Side-chain replacements in an antibody Fv against an Enterococcus single-stranded DNA-binding protein

The starting design was an Fv set across a largely helical face of the target, a single-stranded DNA-binding protein from Enterococcus, possibly just one domain of it. All structures and outcomes were computed, so every statement about binding is a prediction, not a measurement.

Target: LWFNQYCNLRETTYMRRADLFYQLINELDNLLVNDEFMISDMFKGFVWKKVSKADRLWLGREFLNKVKNNEVKNIKIMEKTSSNKQMYKKI

Starting design: VH: EVQLLESGGGLVQPGGSLRLSCAASGFSFSRSALSWVRQAPGKGLEWVSAIKNTGGNKYYADSVKGRFTISRDNSKNTLYLQMNSLRAEDTAVYYCAKNLRTPRYWGQGTLVTVSS VL: DIQMTQSPSSLSASVGDRVTITCRASQSDSSFFNWYQQKPGKAPKLLIYAASSPLSGVPSRFSGSGSGTDFTLTISSLQPEDFATYYCQQSDQSDNWTFGQGTKVEIK

Co-folded model of the target and the binder:
Amino acid sequence: LWFNQYCNLRETTYMRRADLFYQLINELDNLLVNDEFMISDMFKGFVWKKVSKADRLWLGREFLNKVKNNEVKNIKIMEKTSSNKQMYKKI
Amino acid sequence: EVQLLESGGGLVQPGGSLRLSCAASGFSFSRSALSWVRQAPGKGLEWVSAIKNTGGNKYYADSVKGRFTISRDNSKNTLYLQMNSLRAEDTAVYYCAKNLRTPRYWGQGTLVTVSS
Amino acid sequence: DIQMTQSPSSLSASVGDRVTITCRASQSDSSFFNWYQQKPGKAPKLLIYAASSPLSGVPSRFSGSGSGTDFTLTISSLQPEDFATYYCQQSDQSDNWTFGQGTKVEIK
């Protein structure tokens, strides 16, 4: 019980992928029309650095699927960056 | 722990005014969008209003436009709903909720009764 | 603008039953779609967001599906704590929200 409280107070280093996806979707509320972004922009840098490679890949696929399936609208799929990162634009 | 606490409800006559408050803690208030949702006794949920983190965009249901004003004070971590020209159909429990698209965290609600 | 028609308005079911609740949007331009559970005297609890994404901690028996105008919440094996009223909710492109009228799930 106190362990769970302690972990919450210190911002745990092991966010579940479902919590990460929820945070990503909520951060869309802060975008202005024409803002361009990649998924990593929606997290604090120190948080993103701690996200596992498997979870980063999962987040990318899940978000792209949501946009393609119109389950998240007003987001345009853009060309990937020179380092092969998927870009998006708030429309 | 995210906490939202509504206050300011009560009994008011038609045509009267009330101001609801939602005190927030446990999250970055200034970076969060916030919403008001109401529920008449024994009825379903009805969205009322929302406000983005910077206060630039405010949104209202047609049923309340021109009568209700949403606002926020980021220095006090408090969301407000000014309700004017109240009608019997505004009788409801009023909830505040965190976020615009995915309102995960809700307060317990405050009851507004509009009656003669 | 968008109206949500939720079916059924109420249902009776036994523990262990599979329960399906549907919502139909009047137009296919919903930008976001959520499901909520509400028990008497309590605030609603978000279960599913973005049509099919469960919130962390939501039991795996809850699932959402659908796109366009037709959306479904499924409870694969009803538990005693699942007797509640369920609401669908959409937002349009102007970020106005519309809730369905609710589905009351009662014990048989």
């Amino acid at each position: 019980l106190w362990f769970n409280q302690y972990c919450n107070l210190r911002e745990t280093t092991y966010m579940r992928r479902a919590d990460l996806f929820y945070q990503l979707i909520n951060e869309l509320d802060n975008l202005l029309v024409n803002d361009e972004f990649m998924i990593s922009d929606m997290f604090k840098g120190f948080v993103w650095k701690k996200v596992s490679k498997a979870d980063r890949l999962w987040l990318g696929r899940e978000f792209l699927n949501k946009v393609k399936n119109n389950e998240v609208k007003n987001i345009k799929i853009m060309e990937k960056t020179s380092s092969n990162k998927q870009m998006y634009k708030k429309i | 722990e995210v906490q939202l606490l509504e206050s300011g409800g009560g009994l008011v006559q038609p045509g009267g005014s009330l101001r609801l408050s939602c005190a927030a803690s446990g999250f970055s208030f200034s970076r969060s969008a916030l919403s008001w949702v109401r529920q008449a006794p024994g009825k379903g949920l009805e969205w009322v209003s929302a406000i983005k983190n910077t206060g630039g965009n405010k949104y209202y249901a047609d049923s309340v436009k021109g009568r209700f004003t949403i606002s926020r004070d980021n220095s006090k971590n408090t969301l407000y709903l000014q309700m004017n020209s109240l009608r019997a159909e505004d009788t409801a429990v009023y909830y505040c909720a965190k976020n615009l698209r995915t309102p995960r965290y809700w307060g317990q609600g405050t009851l507004v009764t509009v009656s003669s | 603008d968008i109206q949500m028609t939720q079916s059924p308005s109420s249902l009776s079911a036994s523990v262990g039953d599979r329960v399906t609740i549907t919502c139909r949007a009047s137009q296919s331009d919903s930008s976001f779609f959520n499901w909520y559970q509400q028990k008497p005297g309590k605030a609603p609890k978000l279960l599913i967001y973005a049509a099919s994404s469960p919130l962390s901690g939501v039991p795996s028996r809850f699932s959402g599906s659908g796109s366009g105008t037709d959306f479904t919440l499924t409870i694969s094996s009803l538990q005693p704590e699942d007797f509640a009223t369920y609401y669908c909710q959409q937002s349009d492109q102007s970020d106005n929200w519309t809730f369905g009228q609710g589905t009351k799930v009662e014990i048989k």

Numbering runs sequentially along each chain, and residues without a VH or VL label are the target's. CDR-H3 lay along a target helix at Tyr22, Asn26 and Asp29, while framework VL Tyr49 packed against Phe21, Tyr22 and Ile25. CDR-L2 reached Asp19, Lys66 and Glu71, and CDR-L1 met the loop at Lys73.

Variant 1. VH Tyr105 to Leu was paired with VL Ser52 to Met. The tyrosine had no lasting target contact, and the serine hydrogen-bonded to Lys66. The predicted outcome was a greatly destabilized complex, with no reliable docking. Methionine lacks the hydroxyl that bonded to the lysine, though the VH replacement may also have disturbed the base of CDR-H3.

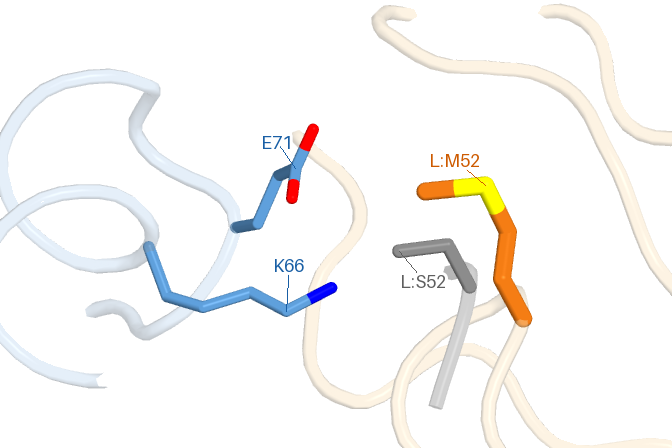
VL Ser52 to Met beside target Lys66 and Glu71, with the old side chain gray, the new one orange and target residues blue. Dashes in these pictures mark polar contacts in a single prediction; the discussion ignores those that don't recur across predictions.

Variant 2. The replacements were VH Asn53 to Gly, VH Arg104 to Tyr and VL Leu55 to Glu. The asparagine hydrogen-bonded to Asn30, and the other two packed against Tyr22. Given these changes, the Fv was expected to bind far worse. No dependable placement emerged. Altering two partners of Tyr22, one to a carboxylate, may have spoiled the ring's surroundings.

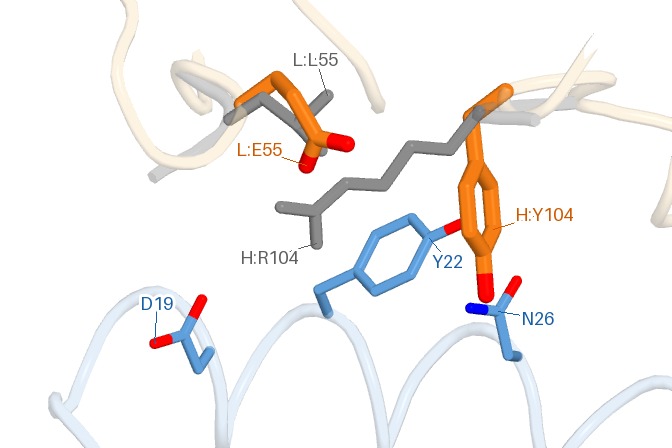
VH Arg104 to Tyr and VL Leu55 to Glu, overlaid on the earlier pose near target Asp19, Tyr22 and Asn26.

Variant 3. This combined VH Asn99 to Gly, VH Leu100 to Glu and VL Asp29 to Pro. VH Asn99 hydrogen-bonded to Tyr22 and Asn26, VH Leu100 held target Asp29 by packing and a backbone hydrogen bond, and VL Asp29 grazed Lys73. Following the replacements, predicted binding was much weaker and the pose uncertain. Glutamate beside target Asp29 plausibly brought repulsion, and proline may have distorted CDR-L1.

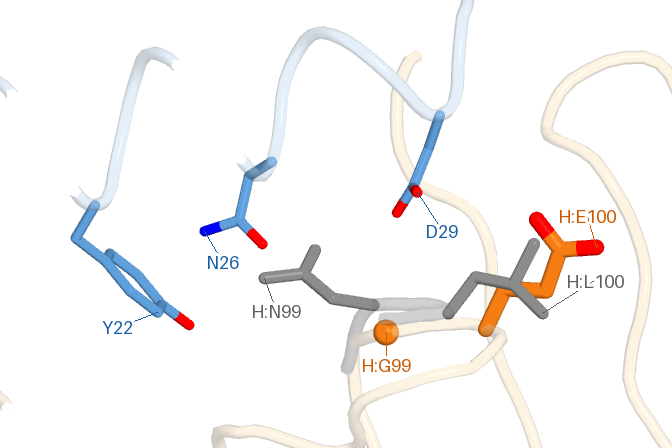
VH Leu100 to Glu and VH Asn99 to Gly, overlaid on the earlier pose near target Tyr22, Asn26 and Asp29.

Variant 4. VL Ser52 to Trp came with VL Ser56 to Asn. These serines hydrogen-bonded to Lys66 and Asp19, respectively. Applied together, the replacements yielded a far looser predicted binder that could not be placed with confidence. An indole was probably too bulky for the site beside Lys66.

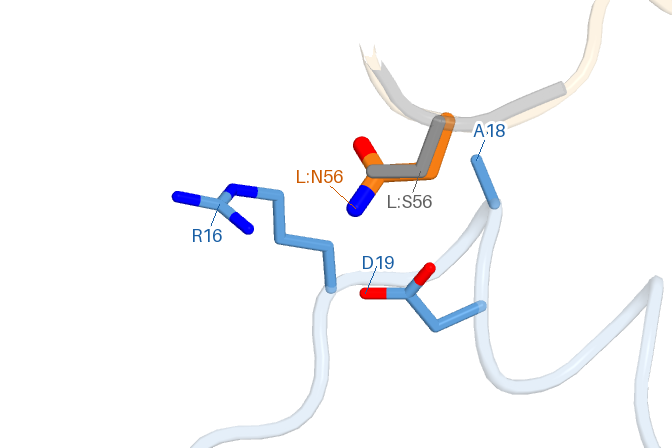
VL Ser56 to Asn, overlaid on the earlier pose near target Arg16, Ala18 and Asp19.

Variant 5. VH Asn99 to Pro was combined with VL Pro54 to Ile. The asparagine bonded to Tyr22 and Asn26, while the VL proline had no regular partner. The pair was likely a setback. VH Pro99 packed on both target residues, VL Ile54 brushed Ala18, and VH Thr102 gained a hydrogen bond to Tyr22. However, VH Leu100 lost its hold on Asp29, perhaps because proline constrained the neighboring backbone.

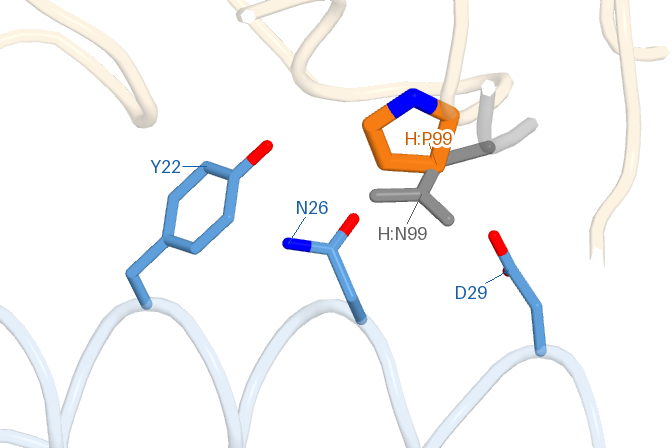
VH Asn99 to Pro with target Tyr22, Asn26 and Asp29.

Variant 6. VH Asn99 to Gly, again removing the amide bonded to Tyr22 and Asn26, was joined by VL Ala51 to Val, where alanine packed on Glu71. The computed outcome was a more stable complex, and this became the working design. VH Gly99 only skimmed Asn26 and Asp29, VL Val51 still packed on Glu71, and VH Arg104 gained a salt bridge to Asp19. Glycine may have let CDR-H3 settle, or valine may have filled its site better. Glycine alone therefore seemed unlikely to explain variant 3.

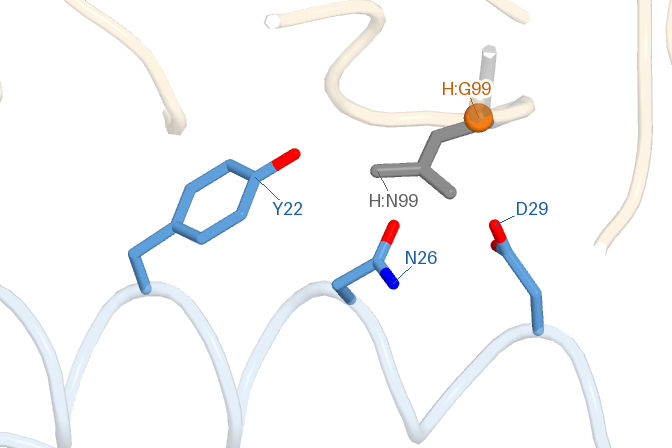
VH Asn99 to Gly with target Tyr22, Asn26 and Asp29.

Variant 7. The replacements were VH Gly99 to Leu, VL Ala50 to Glu and VL Val51 to Lys. The glycine lay lightly against Asn26 and Asp29, the alanine's backbone bonded to Lys66, and the valine packed on Glu71. With these, the Fv was predicted to bind far worse, and no credible pose was found. Although the new charges looked complementary, three larger side chains may have crowded the interface.

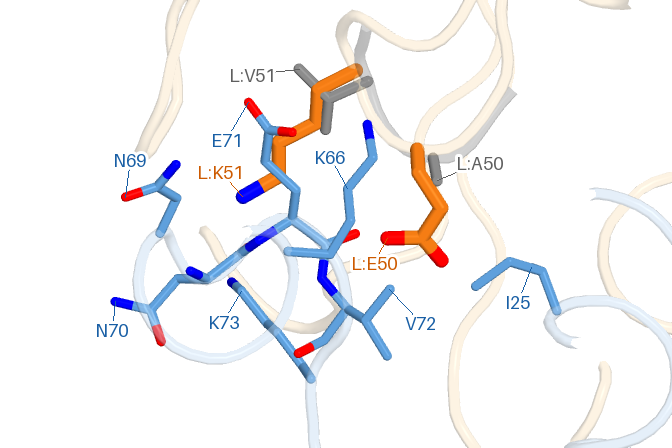
VL Ala50 to Glu and VL Val51 to Lys, overlaid on the earlier pose near target Ile25, Lys66 and Glu71.

Variant 8. VH Ser32 to Asn and VL Asn96 to Arg changed two residues without persistent target contacts. Afterward, modeled binding was about as strong as before, and neither was kept. VH Asn32 hydrogen-bonded to Asn26 and the VH Arg31 backbone to Asn30, while VL Arg96 found no partner. The added bonds may have only repaid the cost of displacing water.

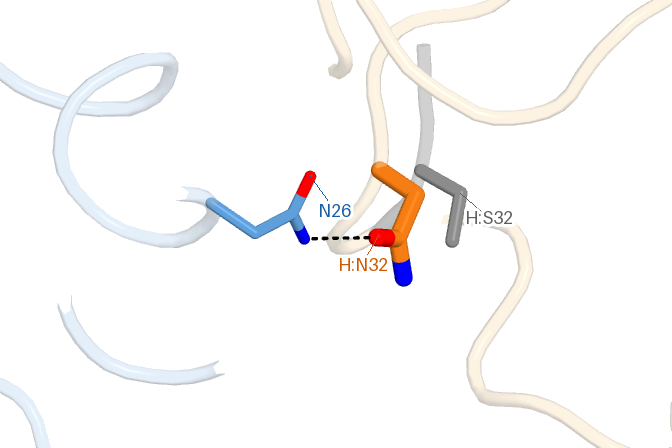
VH Ser32 to Asn with target Asn26.

Variant 9. This combined VH Arg101 to Phe, VL Ser53 to Met and VL Ser56 to Leu. The arginine formed a salt bridge with Asp29 but lay near Lys90. VL Ser53 packed on Phe21 and bonded to Lys66, and VL Ser56 grazed Arg16, Ala18 and Asp19. The set yielded a much looser predicted binder with no trustworthy pose. Three hydrophobic side chains probably left charged target groups without polar partners.

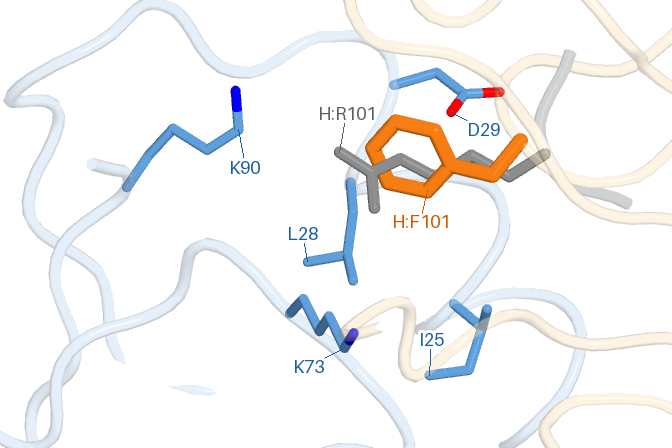
VH Arg101 to Phe, overlaid on the earlier pose near target Ile25, Asp29 and Lys90.

Variant 10. The replacements were VH Arg31 to Ser, VH Ser32 to Asn and VH Arg101 to Asn. In the working design, VH Arg31 sat near Lys44, VH Ser32 had no partner, and VH Arg101 bridged to Asp29 close to Lys90. The trio was likely an improvement and became the working design. VH Asn101 bonded to Asp29 through backbone and side chain, the VH Ser31 backbone to Asn30, and VH Asn32 to Asn26. VH Lys52 reached the Leu31 backbone, VL Ser31 bonded to Lys73, and VL Phe32 gained Leu28. VH Thr102 lost its Tyr22 packing and Asn26 bond, and VH Arg104 its salt bridge. Since VH Asn32 had brought no evident gain in variant 8, relief of repulsion from the two lysines was a plausible cause.

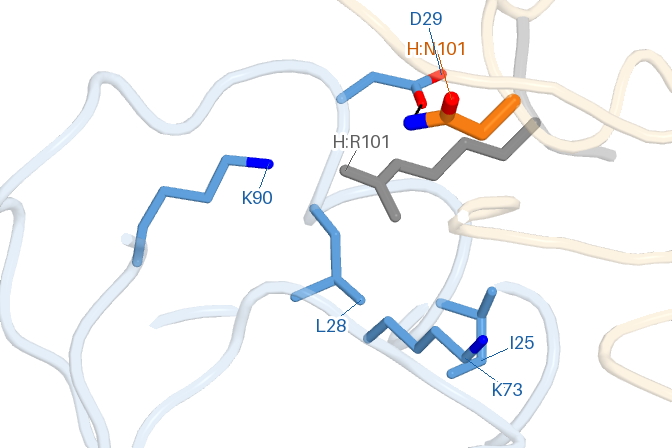
VH Arg101 to Asn with target Leu28, Asp29 and Lys90.

Variant 11. VH Ser31 to Asn, VL Ser52 to Tyr and VL Leu55 to Ser came together. The old residues respectively made a backbone bond to Asn30, bonded to Lys66 and Glu71, and packed on Tyr22. The predicted outcome was severe destabilization, with the docking unresolved. Bulk at VL 52 was again suspect, as was the loss of nonpolar cover for Tyr22.

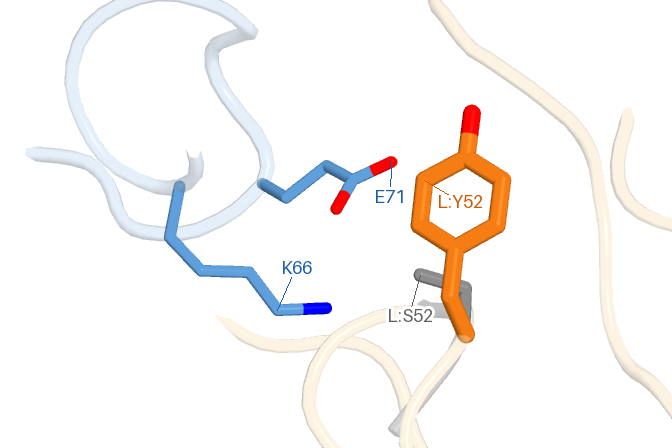
VL Ser52 to Tyr, overlaid on the earlier pose near target Lys66 and Glu71.

Variant 12. This combined VH Lys52 to Tyr, VH Leu100 to Arg and VL Ser31 to His. The lysine bonded to the Leu31 backbone, the leucine held Asp29, and the serine bonded to Lys73 and Asn74. So changed, the Fv was expected to bind worse. VH Arg100 packed on Asp29 and bonded to its backbone, but VH Tyr52 lost contact and VL His31 merely brushed the target. The CDR-H1 bonds to Asn26 and Asn30 also disappeared. These losses apparently outweighed gains such as the restored VH Arg104 salt bridge.

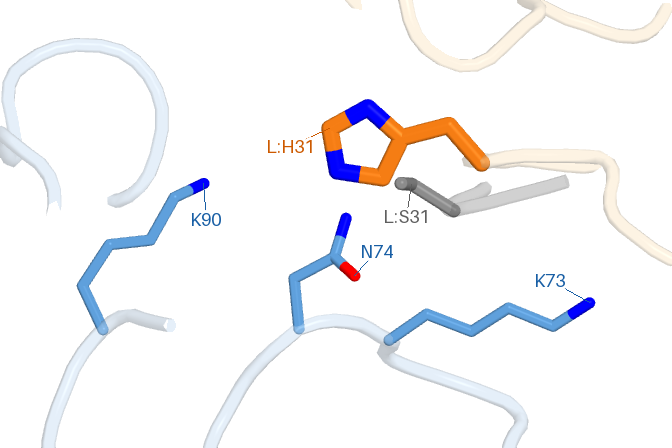
VL Ser31 to His with target Lys73, Asn74 and Lys90.

Variant 13. VL Phe32 to Val was paired with VL Gln93 to Arg. The ring packed against Ile25, Leu28 and Val72, and the glutamine bonded to Lys90. Following both, predicted binding was essentially unchanged, and the working design stayed. VL Val32 fell out of contact, while VL Arg93 bonded to Asn74 and the Ile91 backbone. VH lost bonds to Asn26, Asn30 and Leu31 but regained the Asp19 salt bridge. Gains and losses may have canceled.

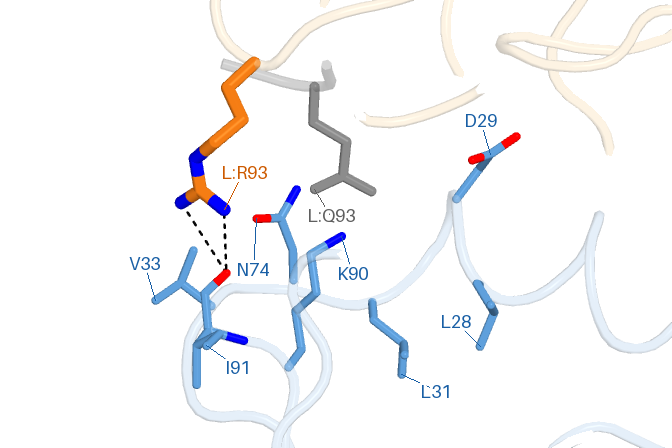
VL Gln93 to Arg with target Asn74, Lys90 and Ile91.

Variant 14. VL Asp29 to Leu accompanied VL Val51 to Ala. The aspartate lightly touched Lys73, and the valine packed on Glu71. Together they yielded a looser predicted binder. VL Ala51 still met Glu71 and VL Leu29 grazed Asn70, but VL Ser28 and VL Ser31 lost their bonds to Lys73 and Asn74. Either replacement could have shifted CDR-L1 off that loop.

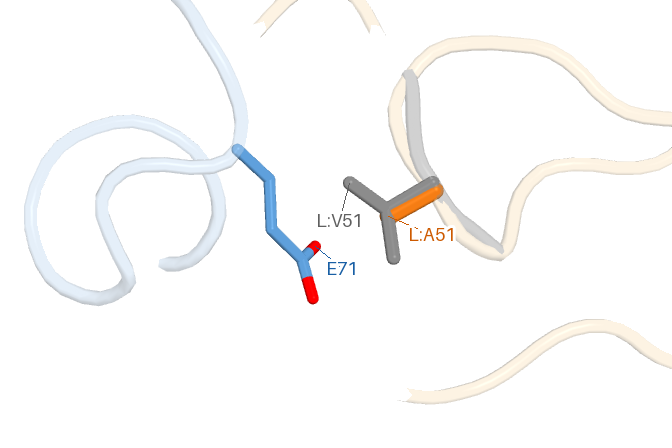
VL Val51 to Ala with target Glu71.

Variant 15. The replacements were VH Gly99 to Leu, VH Arg104 to Lys and VL Ser56 to Arg. The glycine skimmed Asn26 and Asp29, the arginine packed on Tyr22, and the serine bonded to Asp19. This was likely a major setback, and no reliable pose remained. Leucine may have crowded the helix, as suspected in variant 7, and VL Arg56 may have been repelled by Arg16.

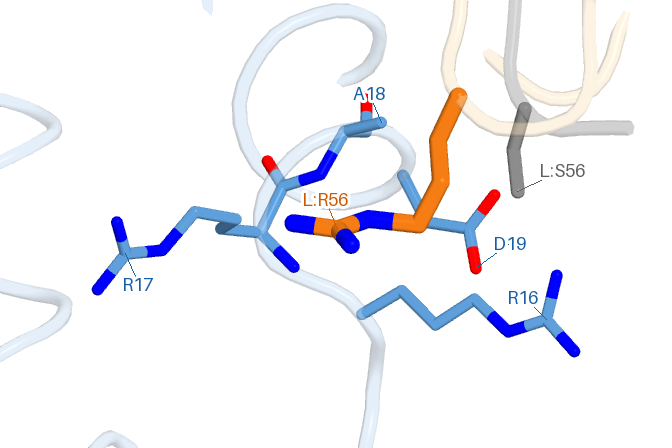
VL Ser56 to Arg, overlaid on the earlier pose near target Arg16, Arg17 and Asp19.

The best design was variant 10, carrying VH Ser31, VH Asn32, VH Gly99, VH Asn101 and VL Val51. It had a confidently modeled interface and was predicted to bind far better than the start.

Final design: VH: EVQLLESGGGLVQPGGSLRLSCAASGFSFSSNALSWVRQAPGKGLEWVSAIKNTGGNKYYADSVKGRFTISRDNSKNTLYLQMNSLRAEDTAVYYCAKGLNTPRYWGQGTLVTVSS VL: DIQMTQSPSSLSASVGDRVTITCRASQSDSSFFNWYQQKPGKAPKLLIYAVSSPLSGVPSRFSGSGSGTDFTLTISSLQPEDFATYYCQQSDQSDNWTFGQGTKVEIK

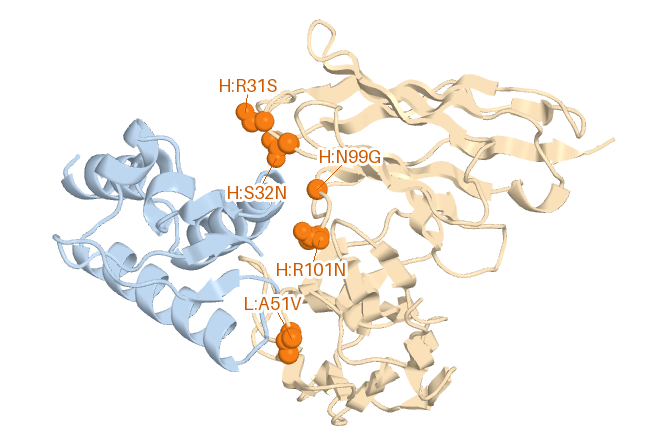
The whole final complex, with the target pale blue, the binder pale orange and side chains differing from the start as orange spheres.

Because replacements always came in groups, the preferences at single positions remain inferences. Along the target helix, the predictions favored aromatic and aliphatic packing around Tyr22 from VL Tyr49, VL Leu55 and the stem of VH Arg104. They favored glycine at VH 99, leucine at VH 100 against Asp29, and neutral polar residues at VH 31, 32 and 101, with VH Lys52 reaching the Leu31 backbone. Facing Lys66, Glu71 and Asp19, they favored compact side chains: alanine at VL 50, valine at VL 51, and serines at VL 52, 53 and 56. Designs fared better with the CDR-L1 bonds to Lys73 and Asn74 intact, whereas VL Phe32 could be traded away alongside VL Arg93. The predictions argued against bulk at VH 99 or among the CDR-L2 serines, acidic residues beside Asp29 or Tyr22, and arginines at VH 31 and 101, near the target's lysines.